The target is a DUF6894 domain-containing protein from Bosea.

Target sequence: MPRYRFITNNGGDHAVEIECQDDKVAREEARKAFAEAAHDALVDADDFEMTMTVEAKGKVIYRARFSFDGGDVN

Starting nanobody, numbered sequentially along the chain: QVQLVESGGALVQPGGSLRLSCAASGFTVGAFRPRWYRQAPGKEREWVAGMRIFSGSTSYEDSVKGRFTISRDDARNTVYLQMNSLKPEDTAVYYCNVYFIRDYWGQGTQVTVSS

Backbone model:
Amino acid sequence: MPRYRFITNNGGDHAVEIECQDDKVAREEARKAFAEAAHDALVDADDFEMTMTVEAKGKVIYRARFSFDGGDVN
Amino acid sequence: QVQLVESGGALVQPGGSLRLSCAASGFTVGAFRPRWYRQAPGKEREWVAGMRIFSGSTSYEDSVKGRFTISRDDARNTVYLQMNSLKPEDTAVYYCNVYFIRDYWGQGTQVTVSS
Repeated sequence: MPRYRFITNNGGDHAVEIECQDDKVAREEARKAFAEAAHDALVDADDFEMTMTVEAKGKVIYRARFSFDGGDVN
Repeated sequence: QVQLVESGGALVQPGGSLRLSCAASGFTVGAFRPRWYRQAPGKEREWVAGMRIFSGSTSYEDSVKGRFTISRDDARNTVYLQMNSLKPEDTAVYYCNVYFIRDYWGQGTQVTVSS
């Protein structure tokens, strides 16, 4: 199966290489993992930004960005 | 390739201390919620401790609160479980776990607390 590089900046730059069946599967897996990370961040932080990038052989095929600004209003 | 390798399990007396290590390769451990689980003979694997990504806040199963501390060393790409005031009921195989795209588990390290 093809290899994909998944790059995230959840509090720092992090990357793994994982085999996925194709580009579609790689994007779907990235989106699922990104959503879970965002959920964890939302329960614990009011101000953050996170990104996910998927690369196939050095070429970016998917990118997501999530930004959250929360806080009490008085 | 992504791997987790636990170490530090030993036979210790009640009241003793151990520090378990989980060395990670193929990814940066600090990016994903590191967790410790344990499995005693005849029981299901149970969660012990975890650390959140952004806040770094830690959480613990009730029976280990105040005795166990999860931490990480980003320079060594390693997660730790400091275990103090050990009791016979803490006897188990301890596993580290992370999730990023896939769940990753180590092979486990045996901790035995016995007189």

The structures here are computed rather than measured, so every effect on binding is a prediction.

How does a candidate with Arg52Lys and Ser55Met compare with the starting nanobody? Its predicted affinity falls short, so the start remains the working design. These CDR2 substitutions keep a positive charge at 52 and trade a small hydroxyl for a long hydrophobic chain at 55. Neither nanobody docks convincingly, so contacts cannot explain the difference.

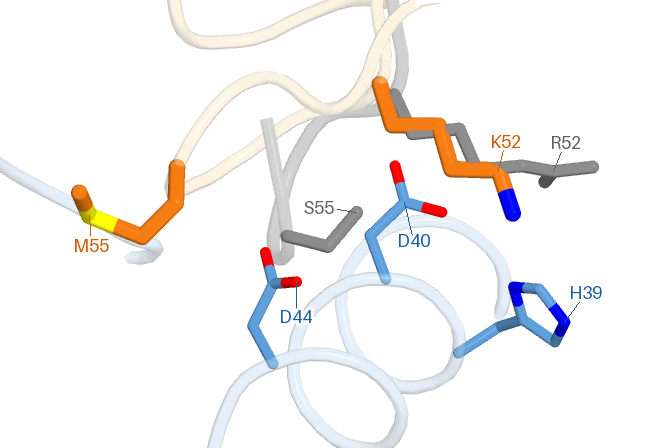
Arg52Lys and Ser55Met near target His39, Asp40 and Asp44, with the old binder laid onto the new pose; old side chains are gray, new ones orange and target residues blue. Throughout, dashed lines are the polar contacts of just the one model drawn; the discussion ignores those that don't recur across predictions.

What is the verdict on Phe100Leu? It is predicted to be detrimental and is dropped. This CDR3 position stays hydrophobic but loses its flat aromatic ring. The ring may be useful, although the placement is too uncertain, before and after, to say what it touches.

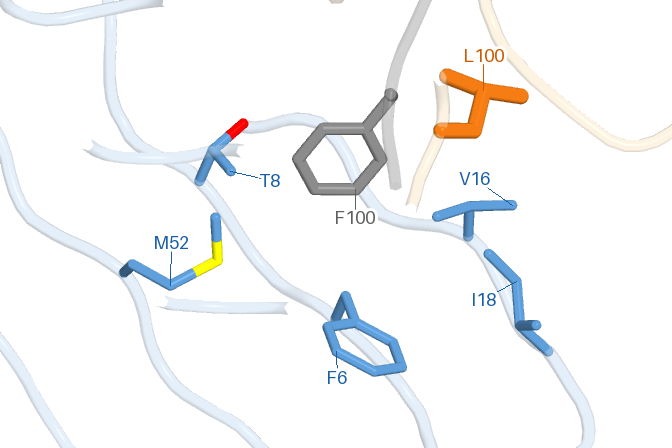
Phe100Leu with target Phe6, Thr8, Val16, Ile18 and Met52.

Does binding rise after Phe32Ser and Phe54Tyr? Yes, it rises in the model, and this becomes the working design. The nanobody now takes up a defined position. Its Tyr54, in CDR2, hydrogen-bonds to the backbone of target Asn9 and Glu49 and rests against Asn10, Gly11, Ala41 and Phe48. Ser32, in CDR1, makes no consistent contact. The added hydroxyl may help seat the binder, but removing the ring at 32 could matter as much.

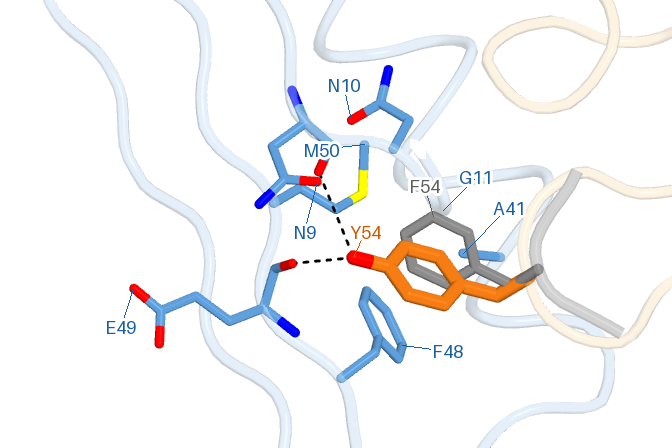
Phe54Tyr with target Asn9, Asn10, Gly11, Ala41, Phe48 and Glu49.

Would Gly30Pro, Ile101Glu and Tyr104Arg be a step backward? Yes, predicted binding worsens sharply, and they are discarded. In the working design, CDR3's Ile101 nestles against target Phe6, Ile18 and Glu29, while Gly30 and Tyr104 only graze target Asn10 and Ile18, respectively. The candidate has no reliable placement. A carboxylate beside hydrophobic residues and another acid is a plausible cause, though the rigid proline or the new arginine could contribute.

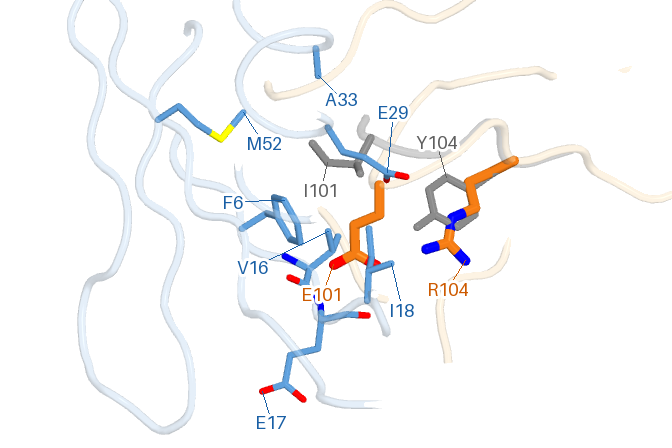
Ile101Glu and Tyr104Arg near target Phe6, Ile18 and Glu29, with the candidate laid onto the earlier design's pose.

Do Thr28Ser, Gly30Ser and Tyr54Gly leave the nanobody binding better or worse? Better, by prediction, and all three are carried forward. Gly54 gives up the tyrosine's hydrogen bonds and only brushes target Asn10, while both CDR1 serines lightly touch target His14, which Thr28 had met more fully.

The contacts shift elsewhere too. Binder Ile53 moves from target Asn10 to Asp40, Ser55 reaches Asp44, and Ile101 gains Val16, although binder Arg33 and Phe100 lose packing against Asp40 and Phe6, respectively. Shedding the ring may let CDR2 settle against the target helix, so its hydrogen bonds were apparently dispensable.

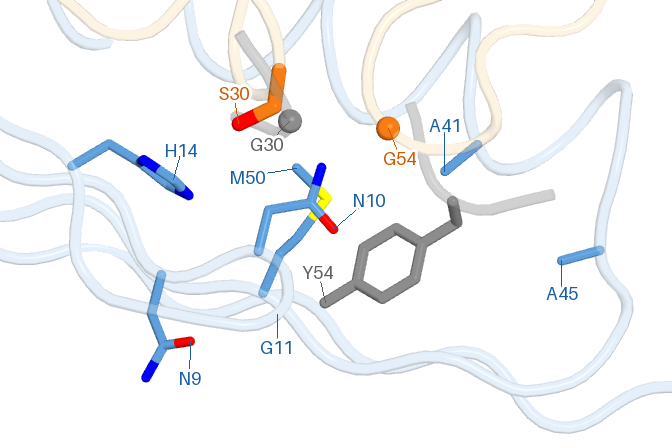
Tyr54Gly and Gly30Ser with target Asn9, Asn10, Gly11, His14 and Ala41.

How would you characterise the outcome of Ser30Trp, Gly54Asn and Ile101Phe? Predicted binding is severely impaired, and the working design stands. All three add bulk, and no clear docking survives. Ser30 and Gly54 were marginal to the interface, but Ile101 sat among target Phe6, Val16, Ile18 and Met52. A rigid ring may not fit that hydrophobic patch, though its effect cannot be separated from the others.

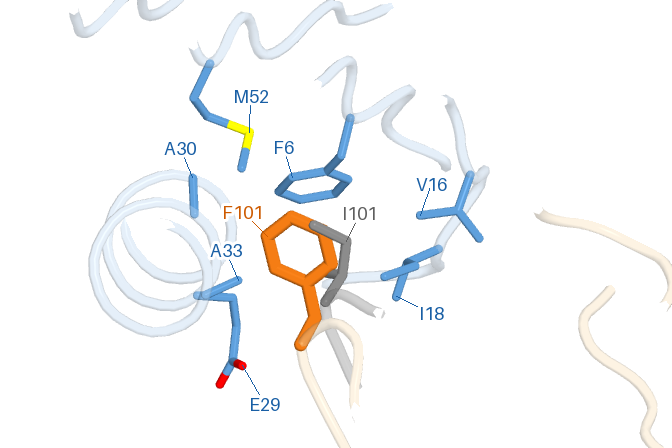
Ile101Phe with target Phe6, Val16, Ile18 and Met52.

How does the Phe100Tyr candidate compare with the working design? It outperforms it in predicted affinity and takes its place. The phenylalanine lay against target Thr8, His14 and Val16. Tyrosine keeps those contacts, adds Ala15, and hydrogen-bonds to Thr8 and the backbone of His14 and Ala15. Its hydroxyl probably satisfies polar groups on these strands while the ring preserves the packing. Binder Ile53 also gains target Glu36, and the improvement comes despite binder Arg33 losing a salt bridge to Asp40.

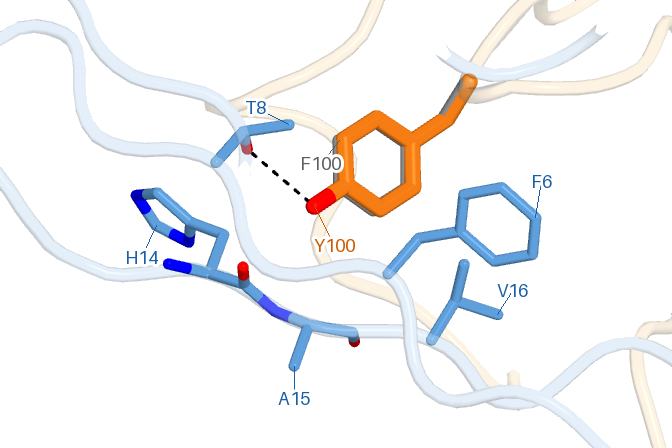
Phe100Tyr with target Thr8, His14, Ala15 and Val16.

What is the verdict on Ser30Thr, Arg33Gly and Tyr100Leu? They are strongly detrimental in the model and are not kept. The nanobody docks differently. Leu100 touches target Val16 and Ile18 but makes none of the tyrosine's hydrogen bonds. In CDR1, Gly33 cannot replace the arginine's salt bridge to target Glu36, and Thr30 loses the faint contact with His14. Removing polar anchors to both strand and helix may explain the shift.

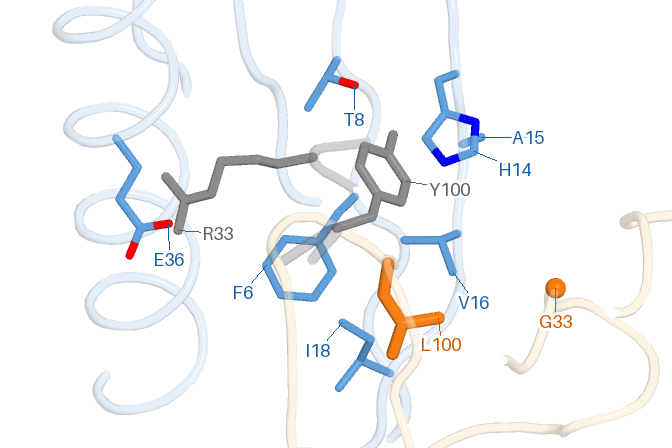
Tyr100Leu and Arg33Gly with target Thr8, His14, Val16, Ile18 and Glu36.

Does binding rise after Tyr100Arg and Ile101Leu? No, it is predicted to fall steeply, and the pair is rejected. The nanobody's position becomes uncertain. Arginine can donate hydrogen bonds but lacks the ring that covered target Thr8 and Val16. Leucine is as hydrophobic as isoleucine but branches differently, which could spoil the fit against target Phe6 and Ile18. Either might be responsible.

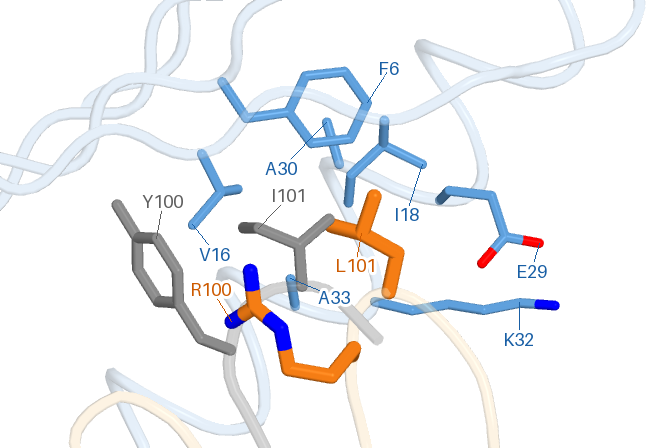
Ile101Leu and Tyr100Arg with target Phe6, Val16, Ile18 and Ala33.

Would Ser30Gly and Tyr100Phe be a step backward? Yes, a large one in modelled binding, so neither is adopted. Gly30 skims target His14 just as serine did. Phe100 still rests on target Thr8 and Val16 but loses the hydrogen bonds and the packing with His14 and Ala15. Binder Ile101 also lets go of Val16, and Ile53 of Glu36. Arg33 gains bonds to target Asp40 and the Glu36 backbone without making up the loss. Given the earlier isolated gain from tyrosine, the missing hydroxyl is the likelier cause.

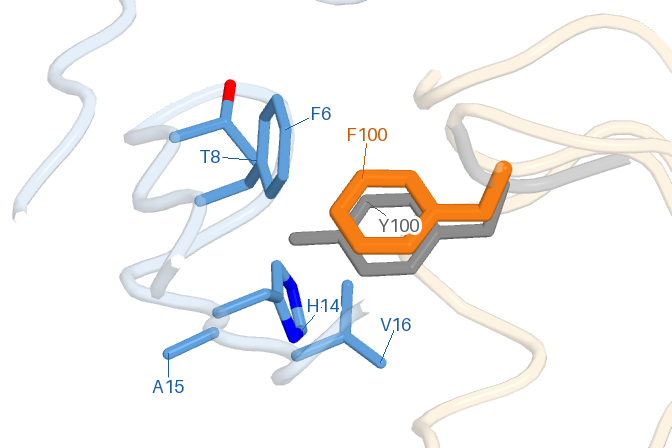
Tyr100Phe with target Thr8, His14, Ala15 and Val16.

Do Arg33His, Arg52Gln and Ile53Arg leave binding better or worse? Much worse, the model predicts, and nothing is carried forward. All three positions faced the target's acidic helix: Arg33 paired with Glu36, Arg52 lay against Asp40 and Val43, and Ile53 covered Glu36, Ala37 and Asp40 while its backbone bonded to Asp40. The candidate has no dependable pose. One new arginine apparently cannot make up for two lost ones and a hydrophobic contact, even on an acidic surface.

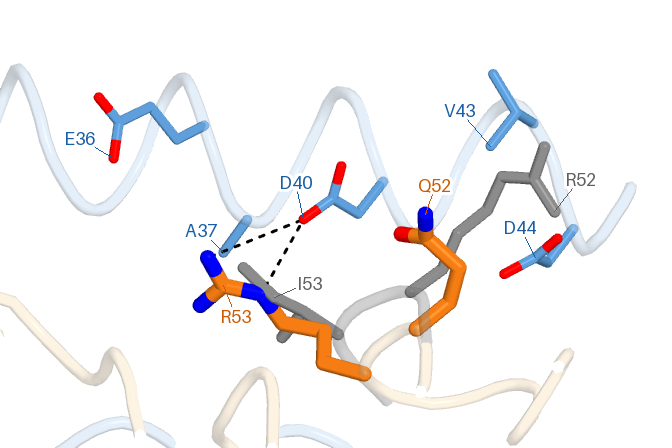
Ile53Arg and Arg52Gln with target Glu36, Ala37, Asp40 and Val43.

How would you characterise the outcome of Phe27Ser and Ser30Asn? Computed binding is greatly impaired, and the working design is unchanged. CDR1's Phe27 only grazed target Val16, and serine loses that touch, while Asn30 brushes His14 as before. The larger losses are in CDR3, where Tyr100 gives up packing on target His14 and its bond to the Ala15 backbone, and Ile101 leaves Val16. Binder Arg33 again gains bonds to Asp40 and the Glu36 backbone. Phe27 may brace CDR3, though the asparagine could share the blame.

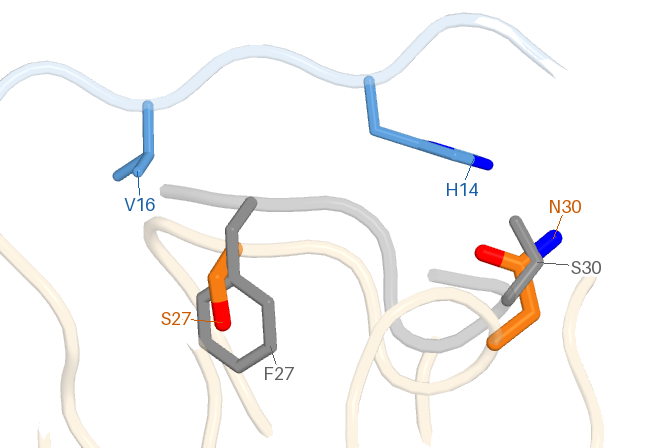
Ser30Asn and Phe27Ser with target His14 and Val16.

How does a candidate with Tyr99Val and Tyr104Trp compare with the working design? It is predicted to outperform it, and both CDR3 substitutions are kept. The broader Trp104 ring sits against target Ile18, which tyrosine scarcely reached. Val99 gives up the contacts with target Ala33 and Glu36, but binder Ile101 now reaches Ala33. Elsewhere, Arg33 gains packing on target Asp40, Ile53 trades Glu36 and Ala37 for Ala41, and Ser55 loses packing on Asp44. Better hydrophobic coverage may underlie the gain, but neither substitution is tested alone.

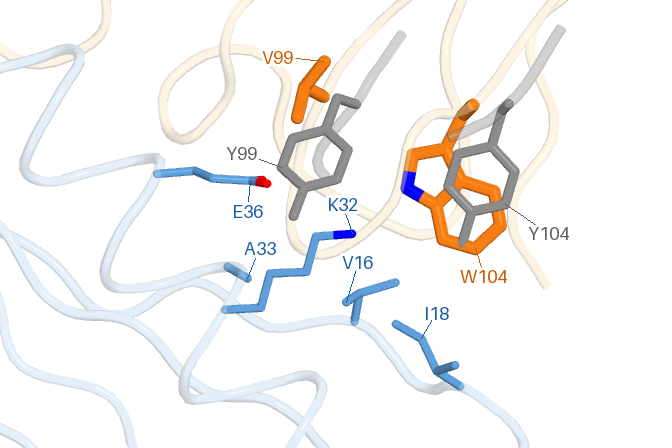
Tyr99Val and Tyr104Trp with target Val16, Ile18, Ala33 and Glu36.

What is the verdict on Ile101His? It is predicted to be highly detrimental, so isoleucine stays. Ile101 fitted among target Phe6, Val16, Ile18 and Ala33, and with histidine the nanobody no longer docks convincingly. This lone substitution suggests that a flat, polar ring suits the patch between strands and helix poorly.

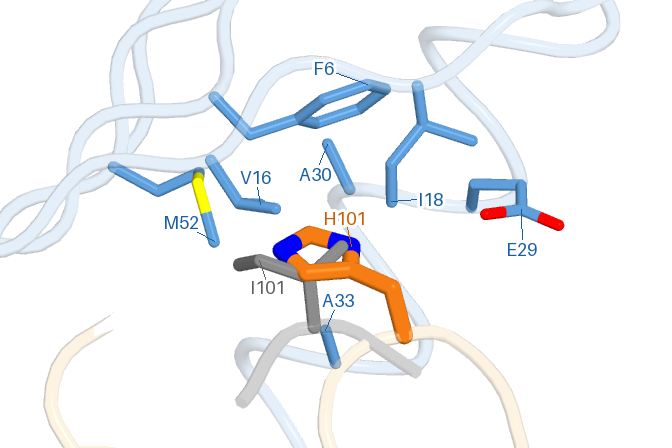
Ile101His with target Phe6, Val16, Ile18 and Ala33.

Does binding rise after Ser55Tyr and Arg102Lys? No, it drops heavily in the model, and both are set aside. CDR3's Arg102 lay on target Ile18, bonded to the Glu19 backbone and formed a salt bridge with Glu29. Lysine keeps only the Ile18 contact, perhaps because its single amino group cannot span both polar partners. Tyr55 exchanges serine's hydrogen bond to target Asp44 for contact with Ala45. Either loss could matter, and binder Ile101 gaining target Met52 does not compensate.

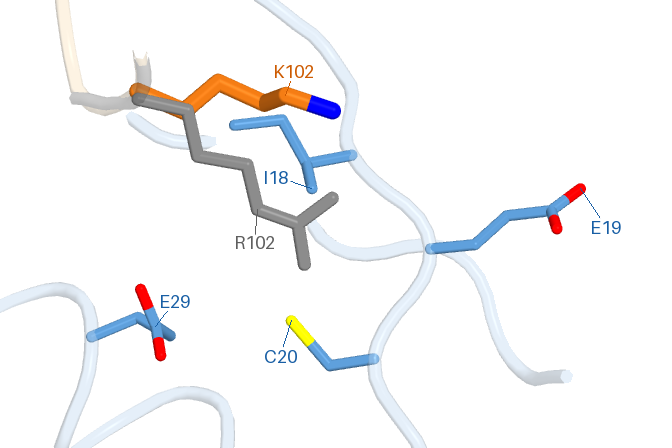
Arg102Lys with target Ile18, Glu19, Cys20 and Glu29.

Would Ser30Gly, Tyr100Phe and Trp104Tyr be a step backward? Yes, predicted binding worsens greatly, and the working design is retained. Gly30 keeps its light touch on target His14. Phe100 preserves the packing on target Thr8, His14, Ala15 and Val16 but loses the hydrogen bonds, and Tyr104 hardly reaches Ile18. Binder Ile53 and Ile101 gain target Ala37 and Met52, respectively, to little apparent benefit. The result again suggests that the hydroxyl at 100 matters, with the smaller ring at 104 a possible further cost.

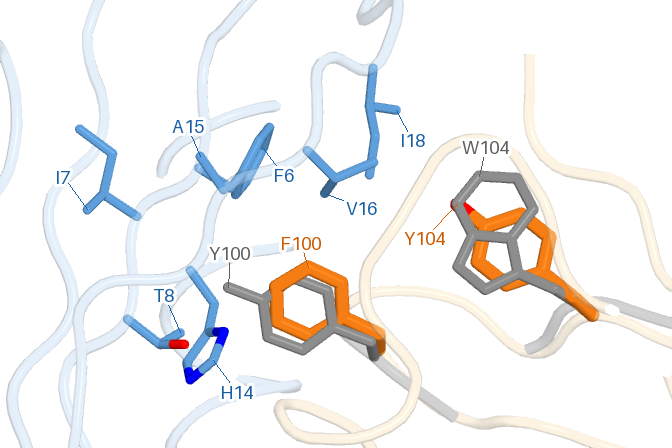
Tyr100Phe and Trp104Tyr with target Thr8, His14, Ala15, Val16 and Ile18.

Which design comes out best overall? It is the working design carrying Thr28Ser, Gly30Ser, Phe32Ser, Phe54Gly, Tyr99Val, Phe100Tyr and Tyr104Trp. It is predicted to bind far better than the start, with a confidently modelled interface.

Final sequence: QVQLVESGGALVQPGGSLRLSCAASGFSVSASRPRWYRQAPGKEREWVAGMRIGSGSTSYEDSVKGRFTISRDDARNTVYLQMNSLKPEDTAVYYCNVVYIRDWWGQGTQVTVSS

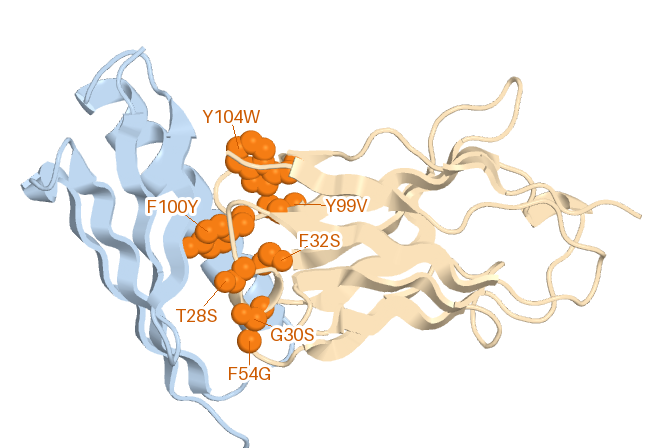
The final complex, with the target pale blue, the binder pale orange and side chains that differ from the start as orange spheres.

What does this target want from a binder? The predictions favor a CDR3 that combines hydrophobic packing with well-placed polar groups. Tyr100 supplies a ring and hydrogen bonds at target Thr8 and His14, and Ile101 fits against Phe6, Val16, Ile18 and Ala33. These two choices have support from single substitutions. Combined changes also favor Arg102 bridging target Glu19 and Glu29, a broad Trp104 over Ile18, and Phe27 beside Val16.

Along the target's acidic helix and its end, the models favor binder Arg33 and Arg52 near Glu36 and Asp40, a hydrophobic Ile53, and small hydroxyls at 55 and 57 bonding to Asp44, although 57 is never varied. Small residues at binder positions 30 and 54 accompany the best results.

The predictions argue against removing the hydroxyl or ring at 100, putting polar or bulky residues at 101, and stripping away the arginines. Even conservative swaps such as arginine to lysine or isoleucine to leucine appear in much poorer candidates, which suggests that shape matters here alongside charge and hydrophobicity.